The target is HPr from Actinomycetota, a small phosphocarrier protein of bacterial sugar uptake. The site is a mostly helical surface, rich in charged side chains and edged by loops.

Target sequence: MREEITITNPAGLHARPAAEFVKRAKASASNISVTANDKTVNAKSMLGILKLGATLGTTVTIEVDGDDAGEVLEDFRELLSEEG

The binder is a nanobody, which starts as: QVQLQESGGGLVQPGSSLRLSCAASGFMFSLHDMHWVRQAPGKGPEWVSIISSDGSNINYATSVKGRFSISRDNPSKTLYLQMNSLRPEDSAVYYCARSTYRGSPDNWERAFIKYRGQGTQVTVSS

Every structure here is a computed model, and every outcome is a prediction rather than a measurement. Residues are numbered sequentially along each chain, not by an antibody scheme.

Initially, the binder's CDR1 loop lies against target Arg24, Ala27 and Asp75, while CDR3 reaches from target Glu78 to the terminal Gly84. Each mutant is made from, and compared with, the best design so far, called the working design.

## Mutant 1

Binder His32, in CDR1, hydrogen-bonds to target Asp75. Does His32Tyr improve predicted recognition of the target?

Result: No, predicted recognition worsens greatly. No reliable binding pose emerges, perhaps because the longer tyrosine fits poorly where histidine meets the carboxylate.

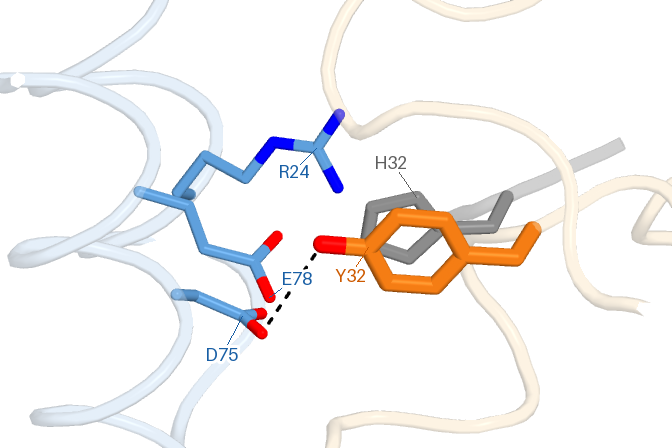
His32Tyr near target Arg24, Asp75 and Glu78, with the old side chain gray, the new one orange and target residues blue. The close-ups each come from a single predicted structure, whose polar contacts are dashed; the discussion ignores those that don't recur across predictions.

## Mutant 2

Binder Gly26, in CDR1, grazes target Gly70, Glu71 and Glu74, while Arg98, in CDR3, forms a salt bridge with target Glu78. Does Gly26Thr/Arg98His weaken or strengthen the modelled grip?

Result: It weakens the modelled grip, and the pose is uncertain. Histidine, shorter and mostly neutral, probably cannot keep the salt bridge, though either substitution could be responsible.

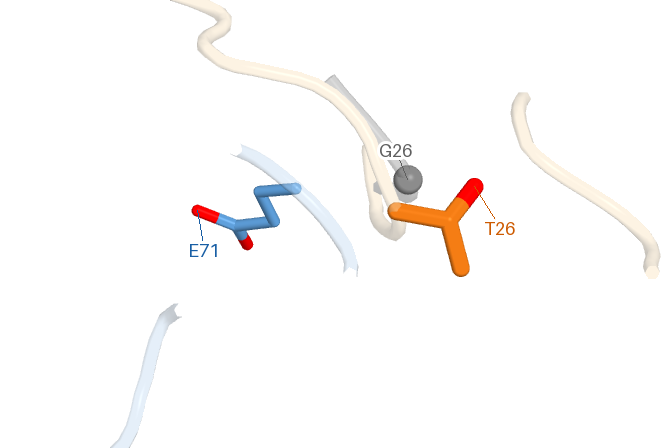
Gly26Thr beside target Glu71.

## Mutant 3

Binder Gly26, skimming that same acidic patch, now changes alone. Is Gly26His a gain or a loss for predicted binding?

Result: Seemingly a loss, with no dependable pose predicted. This spot may need glycine's small size or backbone freedom, which would also fit the threonine mutant.

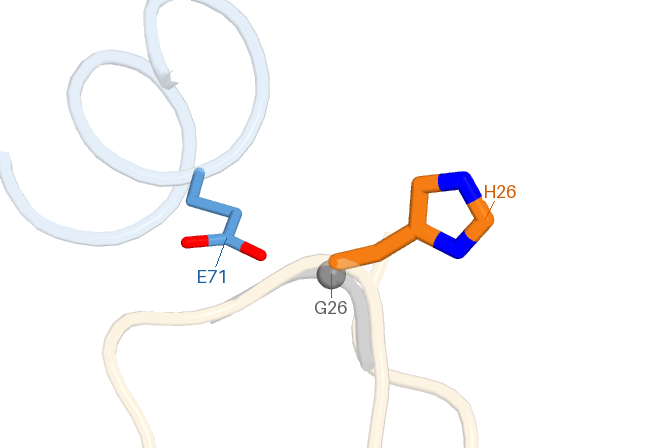
Gly26His beside target Glu71.

## Mutant 4

Binder Tyr101, in CDR3, rests against target Glu78, Leu79 and Gly84. Should we expect Tyr101Ile to bind worse than the working design?

Result: No, it is predicted to bind far better, and is carried forward. Ile101 nestles among target Arg24, Asp75, Glu78 and Leu79 and adds a backbone hydrogen bond with Glu78, although binder Met28 leaves target Ser28. The compact, branched side chain probably lets the loop settle closer.

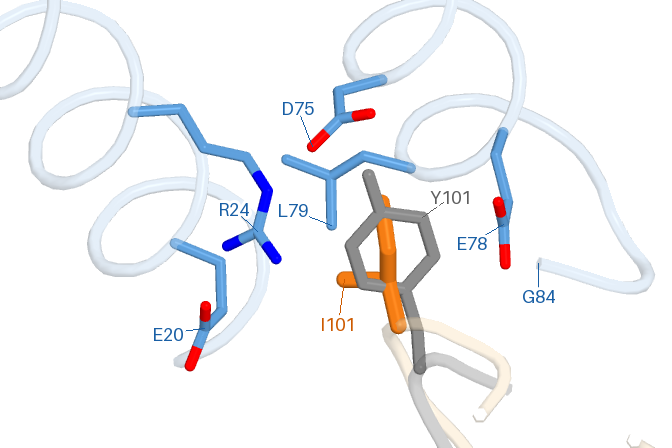
Tyr101Ile among target Glu20, Arg24, Asp75, Glu78, Leu79 and Gly84.

## Mutant 5

In the binder's CDR3, Gly103 brushes target Gly84, and Tyr115 leans on and hydrogen-bonds to target Glu78. Does Gly103Tyr/Tyr115Ile make the binder less effective in the model?

Result: Yes, it is predicted to be less effective. Neither new residue keeps a stable target contact. Binder Gln1 loses its bond to target Glu74, and binder Arg102 its contacts with target Glu82 and Gly84. Removing the Tyr115 hydroxyl plausibly contributes, but the substitutions are not tested separately.

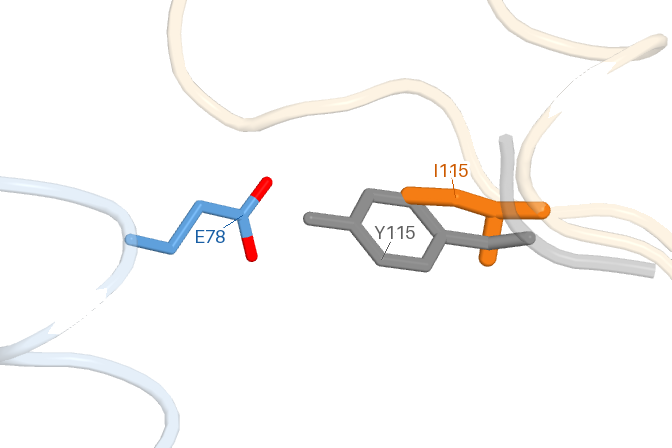
Tyr115Ile beside target Glu78.

## Mutant 6

With Ile101 in place, binder His32 both presses against and hydrogen-bonds to target Asp75. Does His32Tyr reduce predicted affinity here?

Result: Yes, predicted affinity falls sharply. The model cannot place the binder reliably, again suggesting that tyrosine is awkward beside Asp75.

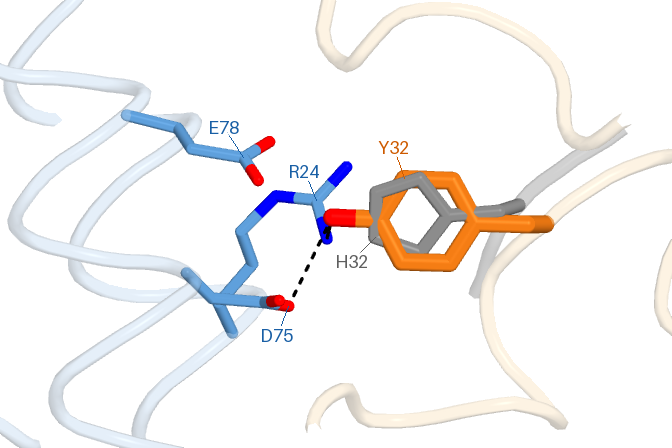
His32Tyr near target Arg24, Asp75 and Glu78.

## Mutant 7

In CDR3, binder Thr100 grazes target Glu78. Binder Arg102 lies against target Leu79 and Gly84 and hydrogen-bonds to Asn9 and the backbone of Ser81 and Glu82. Does Thr100Val/Arg102Tyr improve predicted recognition?

Result: No, predicted recognition is about the same, and the pair is not kept. Val100 remains peripheral. Tyr102 bonds to target Asn9 and the Leu79 backbone, and contacts Pro17, Leu79 and Gly84. Binder Ile101 gains a backbone hydrogen bond with target Arg16 but leaves Asp75. These exchanges may simply cancel.

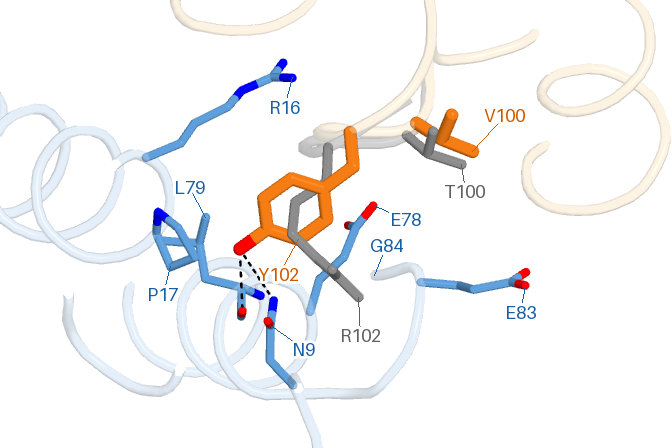
Thr100Val/Arg102Tyr with target Asn9, Arg16, Pro17, Glu78, Leu79, Glu83 and Gly84.

## Mutant 8

Binder Arg98 pairs with target Glu78, and binder Ile101 sits among target Arg24, Asp75, Glu78 and Leu79. Does Arg98Asn/Ile101His weaken or strengthen the modelled grip?

Result: It weakens the modelled grip severely, leaving no trustworthy pose. A positive charge and a nonpolar side chain disappear together, and either loss could matter.

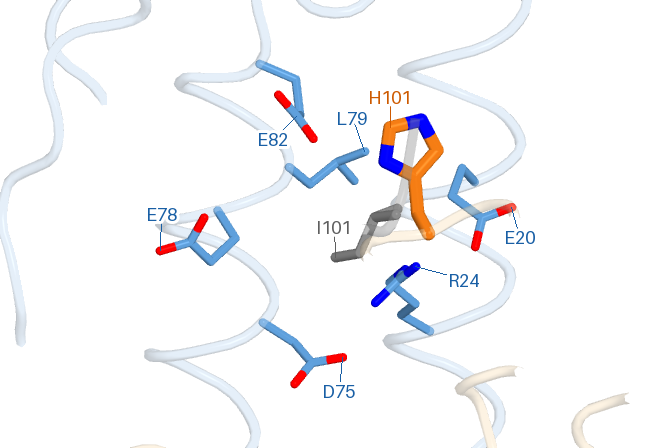
Ile101His among target Glu20, Arg24, Asp75, Glu78, Leu79 and Glu82.

## Mutant 9

Binder Phe27, in CDR1, only skims target Glu71, Glu74 and Asp75. Is Phe27His a predicted gain or loss?

Result: Seemingly a large loss, with no settled pose predicted. Such light contacts do not explain it. The hydrophobic ring may instead support the shape of CDR1.

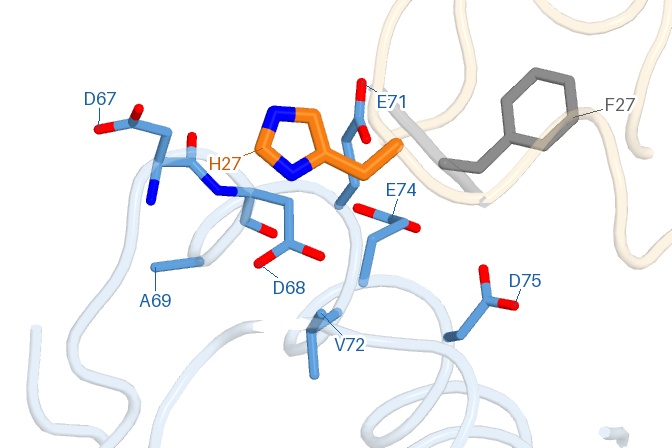
Phe27His laid onto the earlier design's pose, near target residues including Glu71, Val72, Glu74 and Asp75.

## Mutant 10

Binder Arg102 contacts target Asn9, Leu79 and the C-terminal tail, while Arg110, also in CDR3, brushes target Glu83. Should we expect Arg102Tyr/Arg110Glu to bind worse than the working design?

Result: No, it is predicted to bind better, and both substitutions are kept. Tyr102 lies against target Arg16, Pro17, Leu79 and Glu83, hydrogen-bonding to Asn9 and the Leu79 backbone. Binder Ile101 trades target Asp75 for Glu20 and gains a backbone bond with Arg16. Glu110 hardly meets the target, so contacts do not clearly explain why this pair helps when Thr100Val/Arg102Tyr does not.

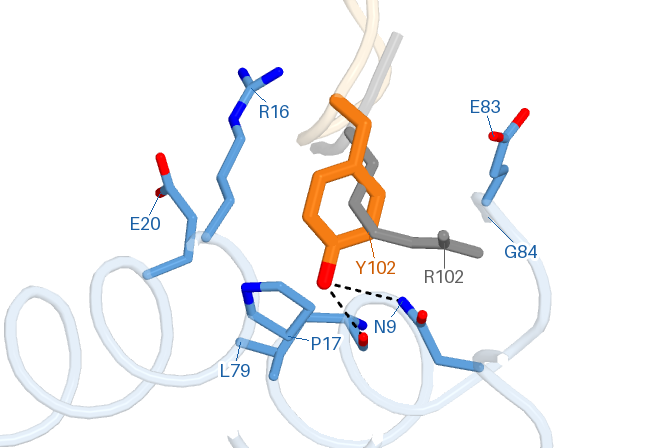
Arg102Tyr with target Asn9, Arg16, Pro17, Glu20, Leu79, Glu83 and Gly84.

## Mutant 11

Binder His32 still touches and hydrogen-bonds to target Asp75. With CDR3 revised, does His32Tyr make the binder less effective in the model?

Result: Yes, it is predicted to be less effective. Tyr32 bonds to target Arg24 and Asp75, but binder Val2 leaves target Glu74, and binder Ile101 loses its backbone bond with target Glu78. Accommodating the larger ring apparently costs contacts elsewhere.

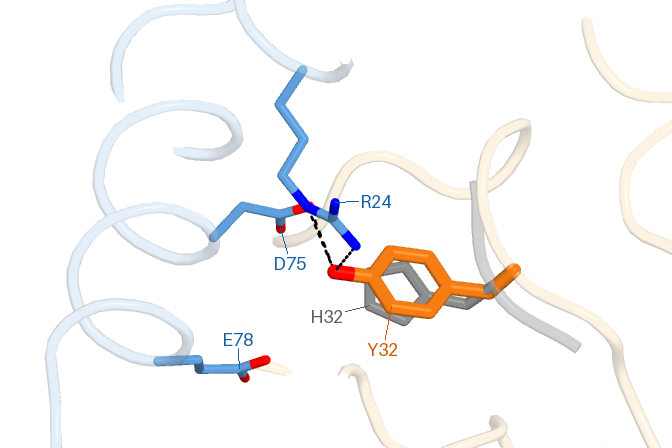
His32Tyr with target Arg24, Asp75 and Glu78.

## Mutant 12

Binder Tyr102 spans target Asn9, Arg16, Pro17, Leu79 and Glu83. Does Tyr102Asp reduce predicted affinity?

Result: Yes, predicted affinity drops steeply. Asp102 makes only a salt bridge with target Arg16, while binder Ile101 loses its bond to Arg16 and regains target Asp75. An ion pair seems a poor replacement for tyrosine's reach and broad packing.

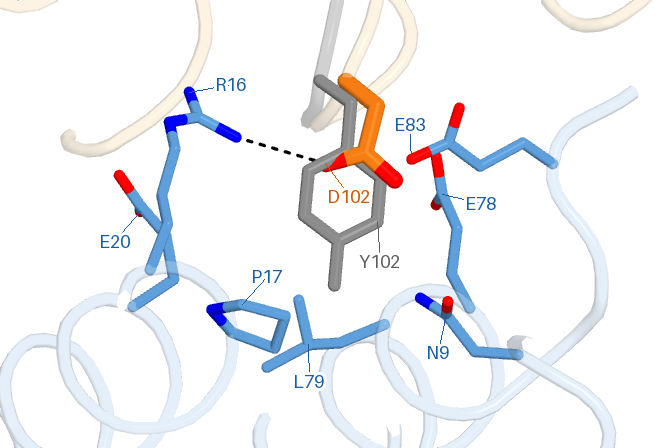
Tyr102Asp with target Asn9, Arg16, Pro17, Glu20, Glu78, Leu79 and Glu83.

## Mutant 13

Binder Met28, in CDR1, tucks between target Arg24, Glu71, Val72 and Asp75, with a backbone hydrogen bond to Asp75. Does Met28Tyr improve predicted recognition?

Result: No, predicted recognition is far worse, and no convincing pose is found. Flexible methionine probably follows a groove that a rigid ring cannot.

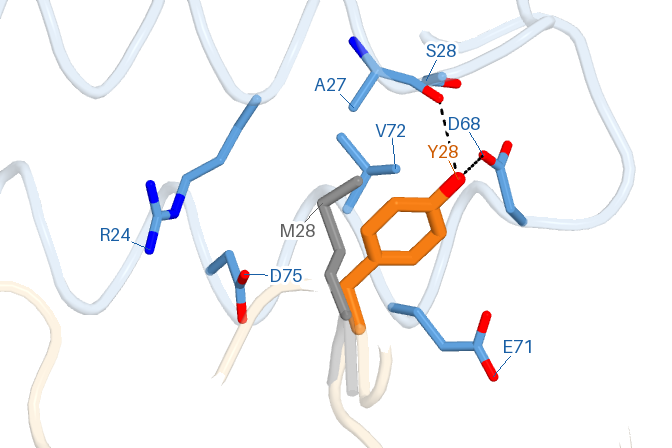
Met28Tyr among target Arg24, Ala27, Ser28, Asp68, Glu71, Val72 and Asp75.

## Mutant 14

Binder Phe27 lies at the fringe of target Glu71, Glu74 and Asp75. Does Phe27Trp weaken or strengthen the modelled grip?

Result: Neither, the modelled grip is essentially unchanged, and Phe27 stays. Tryptophan makes the same faint contacts. Together with the histidine mutant, this suggests that a large hydrophobic ring serves the loop itself.

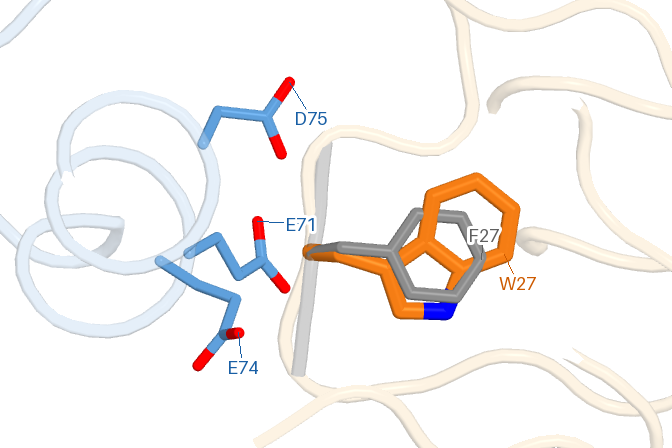
Phe27Trp near target Glu71, Glu74 and Asp75.

## Mutant 15

Binder Leu31, in CDR1, rests on target Arg24 and Ala27, and binder Arg98 bridges to target Glu78. Is Leu31Glu/Arg98Asn a predicted gain or loss?

Result: Seemingly a large loss, and the predicted pose is unreliable. Glutamate may spoil a nonpolar contact, and asparagine cannot form a salt bridge, but their shares are unknown.

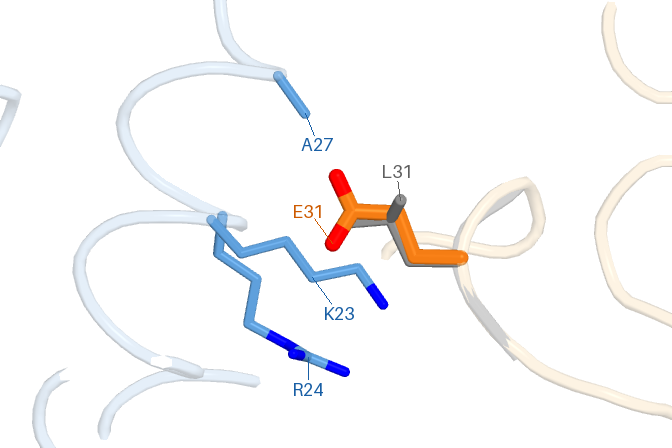
Leu31Glu laid onto the earlier design's pose, near target Lys23, Arg24 and Ala27.

## Mutant 16

Binder Ile101 fits against target Glu20, Arg24, Glu78 and Leu79, with backbone hydrogen bonds to Arg16 and Glu78. Should we expect Ile101Phe to bind worse than the working design?

Result: Yes, it is predicted to bind far worse. Phe101 swaps target Glu20 for Asp75 and loses the Glu78 bond, although binder Leu31 gains a backbone bond with target Arg24. As with the original tyrosine, a ring probably keeps the loop from seating well.

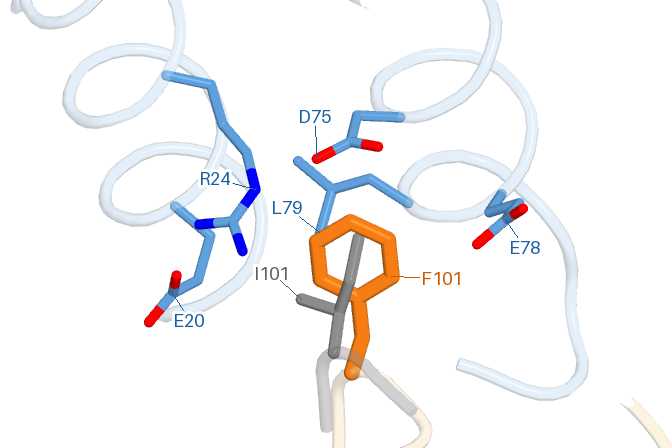
Ile101Phe among target Glu20, Arg24, Asp75, Glu78 and Leu79.

## What the target wants

The best design carries Tyr101Ile/Arg102Tyr/Arg110Glu. Its interface is confidently modelled, and it is predicted to bind far better than the start.

Final sequence: QVQLQESGGGLVQPGSSLRLSCAASGFMFSLHDMHWVRQAPGKGPEWVSIISSDGSNINYATSVKGRFSISRDNPSKTLYLQMNSLRPEDSAVYYCARSTIYGSPDNWEEAFIKYRGQGTQVTVSS

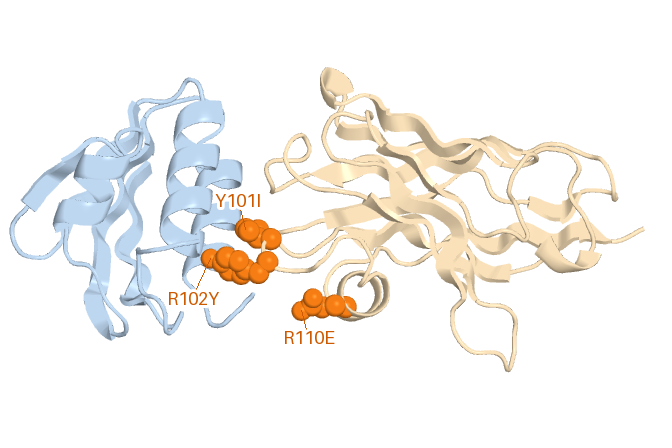
The final complex, with the target pale blue, the binder pale orange and the side chains that differ from the start as orange spheres.

In the binder's CDR3, the predictions favor branched, nonpolar isoleucine at 101, against target Leu79. They favor tyrosine at 102, reaching target Asn9 and Pro17, though it surpasses arginine only when paired with Glu110. Binder Arg98 and Tyr115 hold target Glu78 and seem worth keeping, although each is changed only in double mutants.

In CDR1, the predictions favor glycine at 26, a hydrophobic aromatic at 27, flexible methionine at 28, probably leucine at 31, and histidine at 32 facing target Asp75. Untested framework contacts complete the interface: binder Gln1 and Val2 with target Glu74, and binder Lys77 with target Glu71.

The predictions argue against rings at binder position 101, tyrosine at 28 or 32, histidine at 26 or 27, and aspartate at 102. Even on this charged surface, they appear to reward a close fit more than an added hydrogen bond or salt bridge.